Target, protein yippee-like 3 from Gossypium (possibly a single domain of it): MGVSWTRLKSFLKVLVSWIPMATNPVRYRLNTRNRFFLCRTCRNHLLTLDNVIITIEGVVNRFLCHNAVNVKSDPISTRRFLFNFPAVNVRCNGCNRHIGEQFFTFDGDRPLHRVMERSYVLHVDRLLYWDGTQVINAPLLGERRLNYRTLRCIVGFVLHVVR

Starting binder, a nanobody numbered sequentially along its chain: QVQLVESGGGLVQVGGSLRLSCVVSGSVVSLNNIGWYRQAPGKRREMVADIKLFNVIDYAGSVKGRFTISRDNAKKTSYLQMNNVKPEDTGVYYCRLRYFEYYWGQGTQVTVSS

Structure prediction before any mutation:
């Protein structure tokens, strides 16, 4: 009824092998059907096109996006106001370059809401784009673009809708 | 609240045409990622057509060249033009919006008869 030392050692080796997988960068397939964004500096894959929710035109053009990969947020203690909401810098895991922001509620040090938990605002000029055939500068093309005032309204609506 | 309402389904003869509409209501500023899915009896739901940011459009192989997806951001409406329909196109057609979450309509039935 007990587990043999040989089986336990094999199980532990499998667990150890998972650690390198957990630290490896997420990579998207480079094929003609895929579309995604890369870090301009180190080419880490950051975001699929499907996860760009809103394009924001301004002095710094931005994508409000969901499920970015290979990114990290600065500590909450570094938060500052941006678009009238608390925010921290978001950085590429590969090169530590500042590439965008993550926003929080006024009431605490948590992301604005569960839906916003995986949401980031990435700077378009910090991105490259795989268009299905080549890597180019990330275009700011879209059916409708929004200014920073609209982003503030959308963040407020997300808080209202999902409460 | 974000809500999607499909319309335009019904009975259509083999080789005929049908136009589906999906009206999106609620606090949505654009339809950057909207698509159409279908579910035939006894089968799982499958993608039919999808429009993404930059007007990147994908079609299922089985409908390419016969169906055309479009959207009108001002009217918050997506359209699926179905031409030269086949019996295998029969099913419930669902509109899907990717916004902060995935949002689905209730579906509209399309039945292709000979």
């Amino acid at each position: 009824m007990g587990v043999s030392w040989t089986r336990l050692k094999s199980f532990l080796k499998v667990l150890v092998s998972w650690i390198p997988m957990a630290t490896n960068p997420v990579r998207y397939r480079l094929n003609t059907r895929n579309r995604f964004f890369l870090c301009r500096t180190c080419r880490n894959h950051l975001l699929t096109l499907d996860n760009v929710i809103i394009t924001i035109e301004g002095v710094v053009n931005r994508f409000l996006c969901h499920n970015a990969v290979n990114v990290k947020s600065d500590p909450i203690s570094t938060r500052r106001f941006l678009f009238n909401f608390p925010a921290v810098n978001v950085r590429c895991n590969g090169c530590n370059r500042h590439i965008g922001e993550q926003f929080f509620t006024f009431d605490g040090d948590r992301p604005l809401h569960r839906v916003m938990e995986r949401s980031y605002v990435l700077h378009v000029d910090r991105l490259l784009y795989w268009d299905g055939t080549q890597v180019i500068n990330a275009p700011l093309l879209g059916e409708r673009r929004l200014n920073y005032r609209t982003l503030r309204c959308i963040v407020g609506f997300v808080l209202h809708v999902v409460r | 609240q974000v809500q999607l309402v499909e319309s335009g389904g019904g009975l259509v003869q083999v080789g005929g045409s049908l136009r589906l509409s999906c009206v999106v209501s609620g606090s949505v500023v654009s339809l950057n990622n909207i698509g159409w899915y279908r579910q035939a009896p006894g089968k799982r739901r499958e993608m039919v057509a999808d429009i993404k940011l930059f007007n990147v459009i994908d079609y299922a192989g089985s409908v390419k060249g016969r169906f055309t997806i479009s959207r009108d951001n001002a009217k918050k409406t997506s359209y699926l033009q179905m031409n030269n329909v086949k019996p295998e196109d029969t099913g419930v057609y669902y509109c899907r919006l990717r916004y902060f979450e995935y949002y689905w309509g209730q579906g509209t039935q399309v039945t292709v008869s000979s």

The site centers on target residues L49 to T55, where a helical stretch carrying D50 and N51 leads into a strand. Nearby lie a hydrophobic patch of F37, Y129, P139 and L141, and a helical surface bearing F157. The nanobody reaches the site with all three CDRs. All structures and outcomes here come from computation, and no affinity has been measured. Each mutant is compared with the template, the best design up to that point.

In CDR2, F54→L gives a predicted loss. The phenylalanine lies against the target's F37, L49, Y129, P139 and L141, whereas the mutant cannot be placed with confidence. Leucine is probably too small to span this patch.

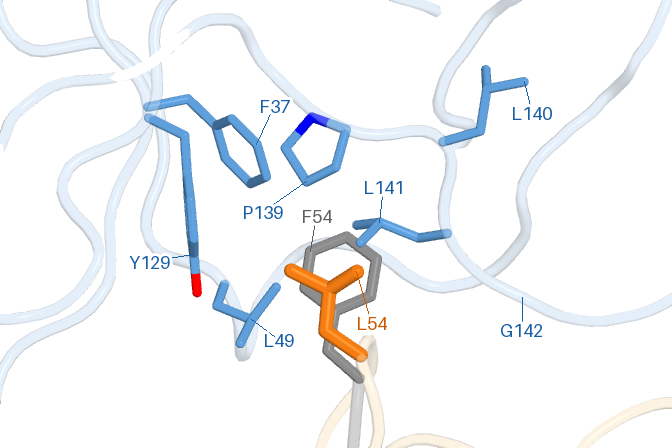
F54→L beside target F37, L49, Y129, P139 and L141, with the old side chain gray, the new one orange and the target blue. Throughout, dashed lines are the polar contacts of just the one model drawn; some don't hold up in repeat predictions, and the text doesn't count them.

Y99→V, in CDR3, is predicted to destabilize the complex severely. The tyrosine covers target I53 and I54, which a short, branched valine may struggle to reach, though the mutant's model is too uncertain to tell.

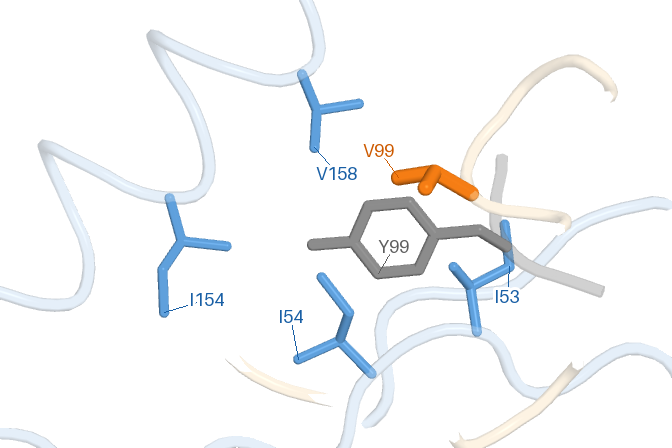
Y99→V with target I53, I54, I154 and V158.

With Y59→R in CDR2, predicted binding is improved. Neither side chain makes lasting contact with the target, so the interface offers no explanation. This mutant becomes the template.

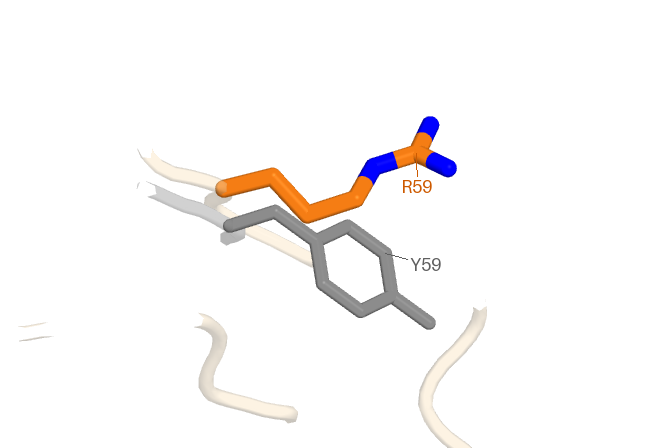
Y59→R, with no target residue near enough to draw.

Y99→L reduces predicted binding. Leucine keeps target I53 but lets go of I54, suggesting that it covers less of the strand than the ring does. New CDR1 contacts, from V28 to target F157 and from S30 to target I53 and I54, do not compensate.

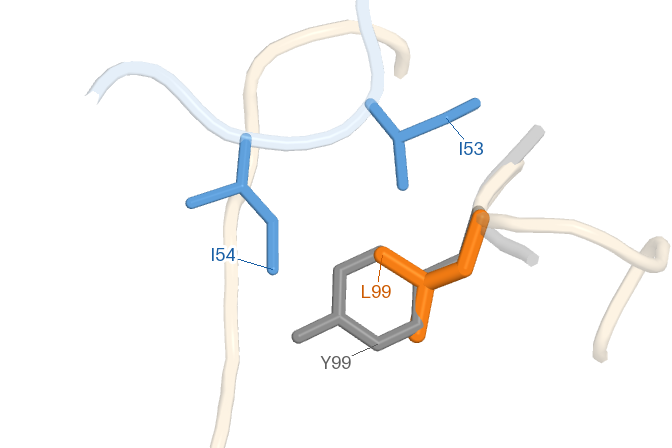
Y99→L against target I53 and I54.

S27→R + L53→R produces a large predicted loss. In the template, S27 rests on target F157 and L53 on target L49, V52 and T55; the mutant has no reliable docked position. Both mutations bring a long, charged side chain to a largely nonpolar surface, and either could be responsible.

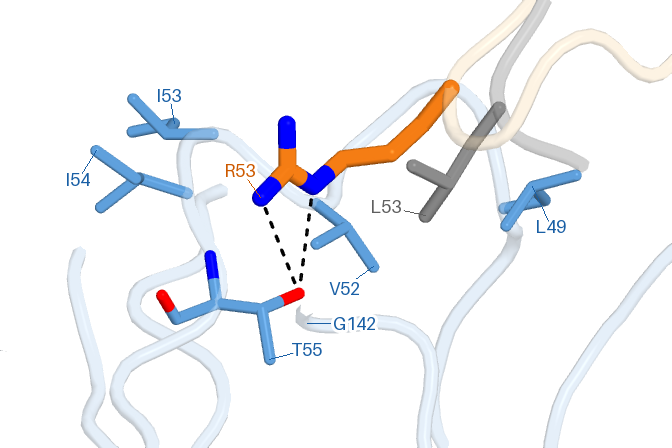
L53→R among target L49, V52, I53, I54 and T55.

Predicted binding is much weaker with L53→M. Methionine retains target L49 and V52 and trades T55 for F63, while the binder's neighboring F54 loses target F37. Hydrophobicity alone seems insufficient here, and leucine's shape may help seat the loop.

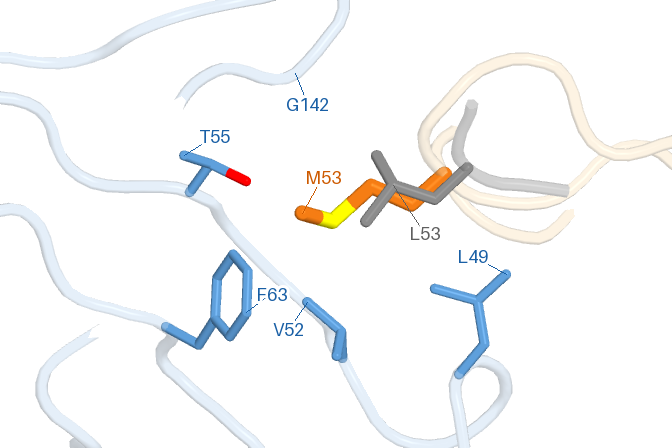
L53→M with target L49, V52, T55 and F63.

V29→E + V56→I is predicted to destabilize the complex greatly. In this template, V29 touches target L146 and hydrogen-bonds to R144 through backbone, while V56 lies against target R35 and L49. The mutant's placement is uncertain, so the new charge cannot be separated from the added bulk.

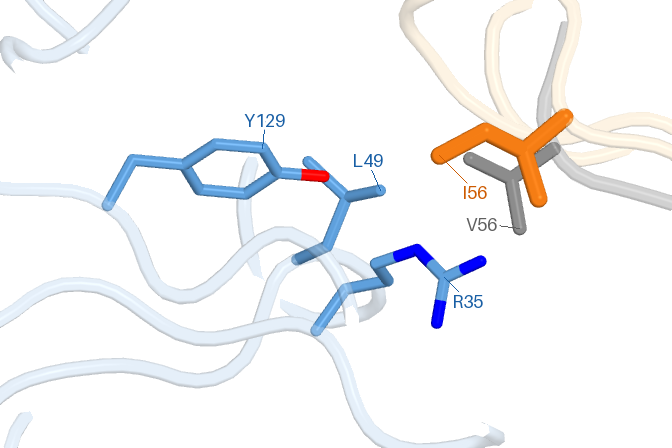
V56→I near target R35, L49 and Y129.

N32→S, in CDR1, brings a large predicted loss. Asparagine hydrogen-bonds to the backbone of target I53, but serine only grazes V52, I53 and I54. The shorter side chain apparently cannot reach the strand's backbone.

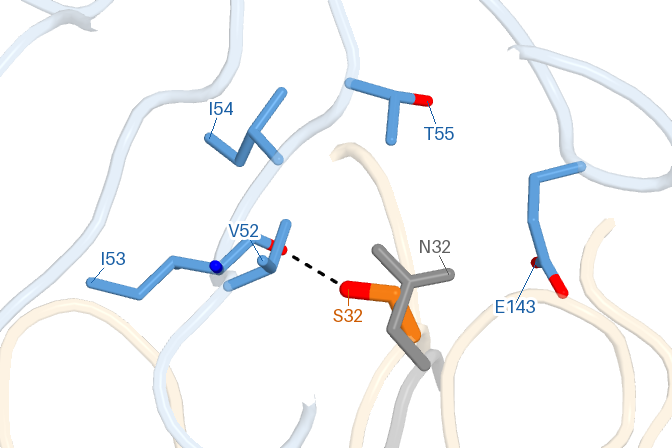
N32→S alongside target V52, I53, I54 and T55.

S30→N + K52→R yields a predicted gain. Where S30 merely brushed target R144, N30 hydrogen-bonds to target T55. R52 preserves the lysine's salt bridge to target D50, although it comes close to the target's positive R35. The new hydrogen bond is a plausible cause, but neither mutation is tested alone. Both join the template.

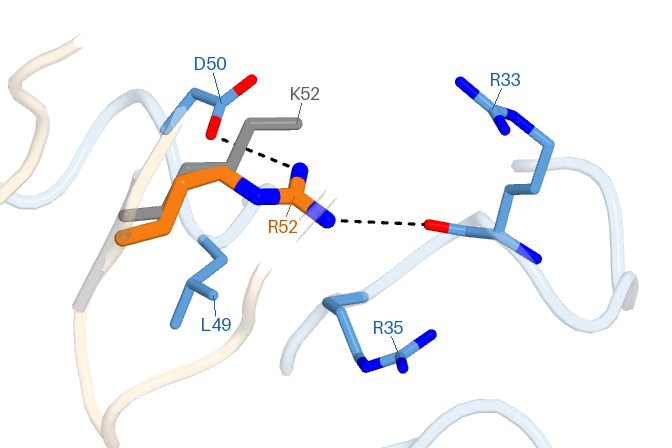
K52→R with target R33, R35, L49 and D50.

F54→Y is predicted to stabilize the complex. The ring keeps target F37, L49, Y129 and P139, and regains L141, a contact missing from the current template. It also hydrogen-bonds to the backbone of P139, presumably through its hydroxyl, which would add a polar anchor without sacrificing aromatic packing. Y54 is carried forward.

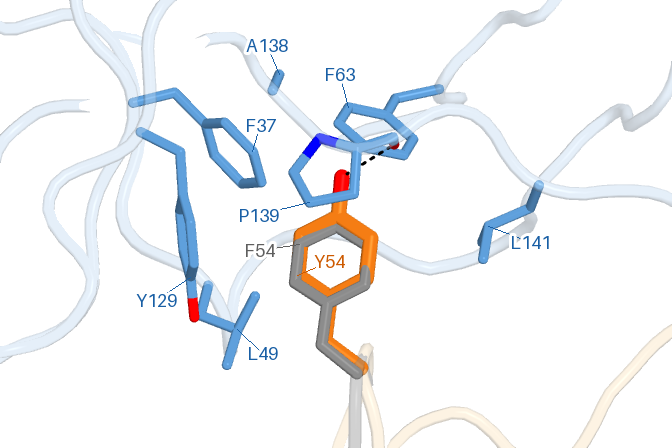
F54→Y amid target F37, L49, Y129, P139 and L141.

L53→I weakens predicted binding. Isoleucine still touches target L49, V52 and T55 but misses F63, which leucine now reaches; elsewhere, the binder's F100 picks up target V158. Since methionine reached F63 and still fared poorly, overall fit probably matters more than that one contact.

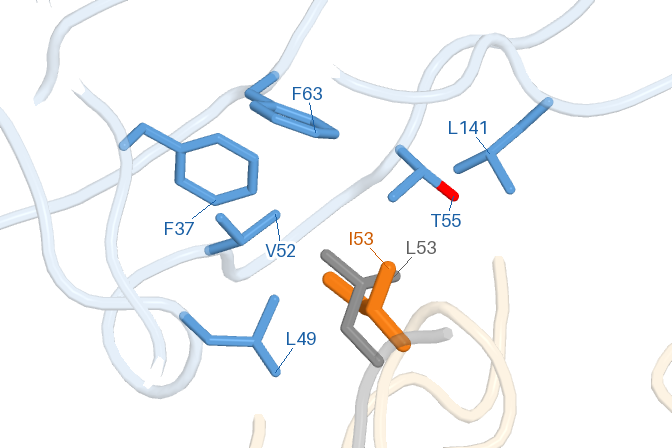
L53→I with target L49, V52, T55 and F63.

For N33→E, in CDR1, predicted binding is sharply reduced. A hydrogen bond to target D50 gives way to two carboxylates side by side, which most likely repel each other.

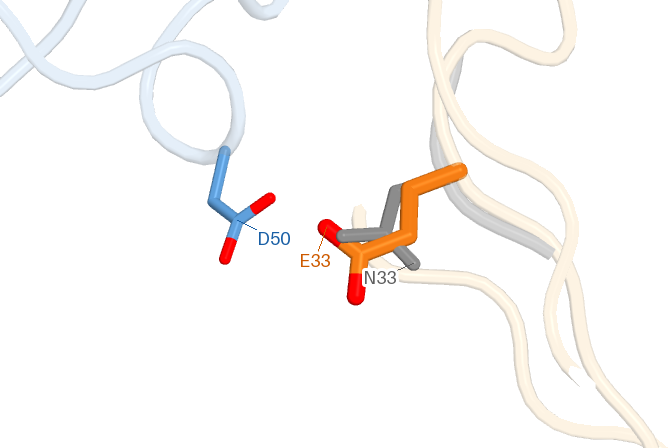
N33→E next to target D50.

The pair S27→I + Y99→F gives a predicted loss. I27 leaves target F157, and F99 holds target I54 but not I53. The binder's N30 and R98 also lose hydrogen bonds to the target backbone at T55 and D50, and R98 stops packing against D50. L53 gains target L141 and F100 gains target H66, but the cost of this rearrangement cannot be assigned to either mutation.

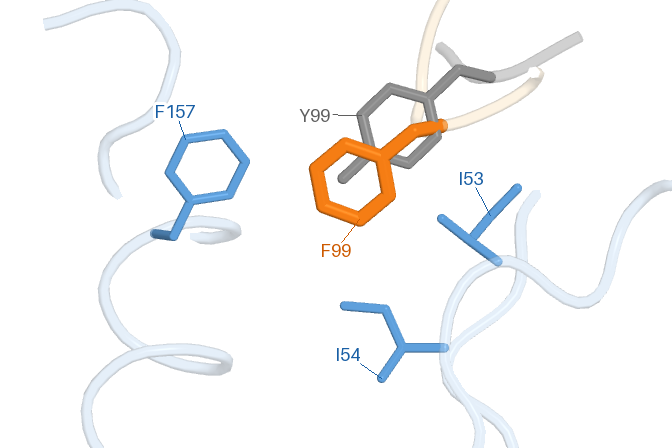
Y99→F near target I53, I54 and F157.

Predicted binding is far weaker with N30→G + R98→L. Glycine gives up both hydrogen bonds to target T55. Leucine still leans on target D50 but cannot reproduce arginine's hydrogen bonds to N51 and the D50 backbone. Meanwhile, the binder's V29 moves from target F157 to L146 and I154. Stripping polar anchors from two loops probably explains the result, with each one's share unknown.

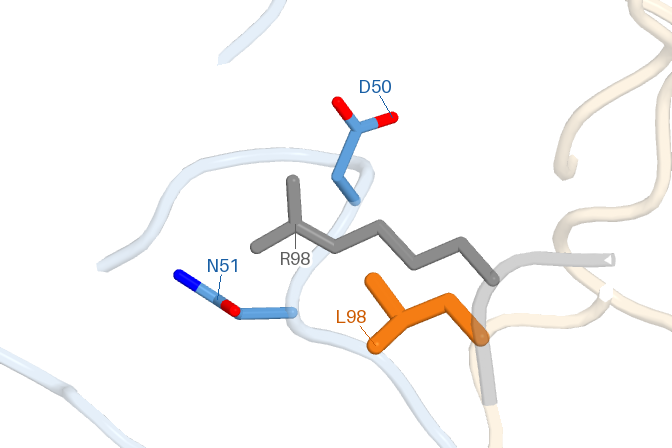
R98→L beside target D50 and N51.

Y99→L, retried on the current template, is predicted to destabilize the complex. Leucine again touches target I53 without I54, and the binder's Y54 slips off target L141. This supports the idea that the position needs a broader side chain.

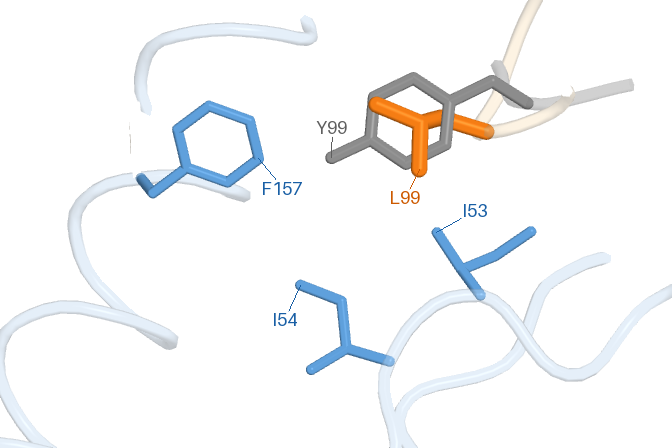
Y99→L with target I53, I54 and F157.

In CDR3, F100→Y leads to a predicted loss. Both rings contact target I53, L64, V161 and V162, but tyrosine exchanges I54 for H66. Its hydroxyl finds no hydrogen-bond partner, and may be unwelcome in such nonpolar surroundings.

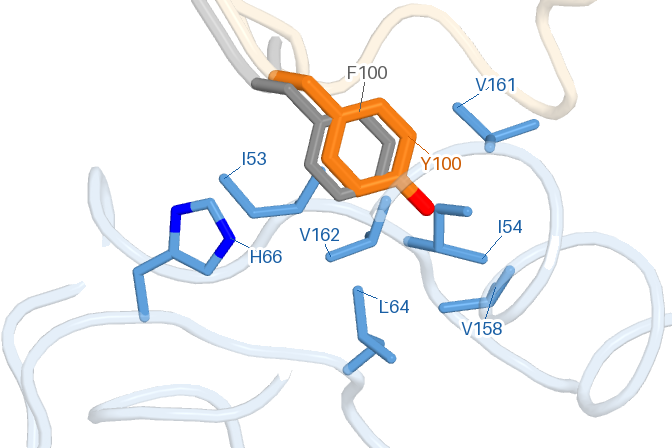
F100→Y among target I53, I54, L64, H66, V161 and V162.

With Y99→F alone, predicted binding is reduced. Phenylalanine keeps both target I53 and I54, although the adjacent binder residue R98 loses its packing against target D50. The tyrosine makes no evident hydrogen bond to the target, so the contacts do not fully explain why its hydroxyl matters.

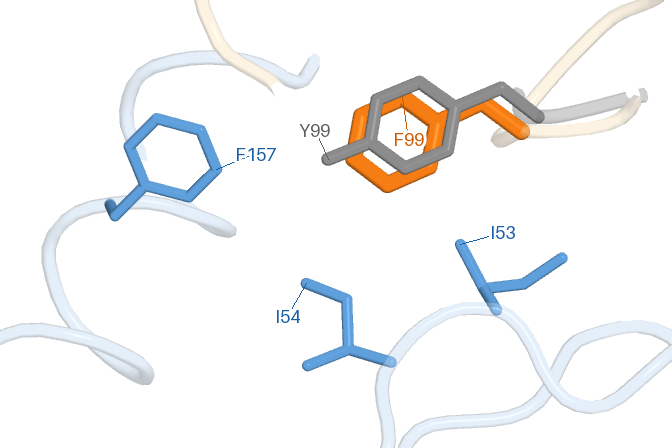
Y99→F against target I53, I54 and F157.

The best design combines S30→N + K52→R + F54→Y + Y59→R. Its interface is modelled with confidence, and its predicted binding is much stronger than that of the starting nanobody.

Final sequence: QVQLVESGGGLVQVGGSLRLSCVVSGSVVNLNNIGWYRQAPGKRREMVADIRLYNVIDRAGSVKGRFTISRDNAKKTSYLQMNNVKPEDTGVYYCRLRYFEYYWGQGTQVTVSS

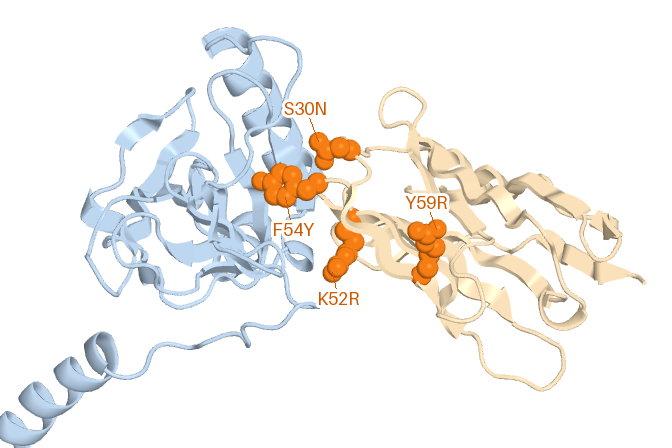
The final complex, with the target pale blue, the binder pale orange and side chains that differ from the start as orange spheres.

The predictions favor a binder that combines hydrogen bonds along the target's D50 to T55 segment with closely fitted hydrophobic side chains around it. Asparagines at binder positions 30, 32 and 33 engage target T55, the I53 backbone and D50, while R52 and R98 complete the network around target D50 and N51. The evidence is clearest for N32 and N33, since the other three are only changed in pairs. Arginine is also favored at 59, for reasons the contacts do not reveal.

The three aromatic positions have distinct preferences. Binder position 54 does best with tyrosine, which covers the target's F37 and Y129 patch and bonds to the P139 backbone. Position 99 also prefers tyrosine, lying across target I53 and I54, whereas position 100 prefers phenylalanine against target L64, V161 and V162. At 53, leucine is favored over isoleucine and methionine. The models argue against placing an acid beside target D50, shortening the binder's N32, or replacing the rings at 54 and 99 with aliphatic side chains.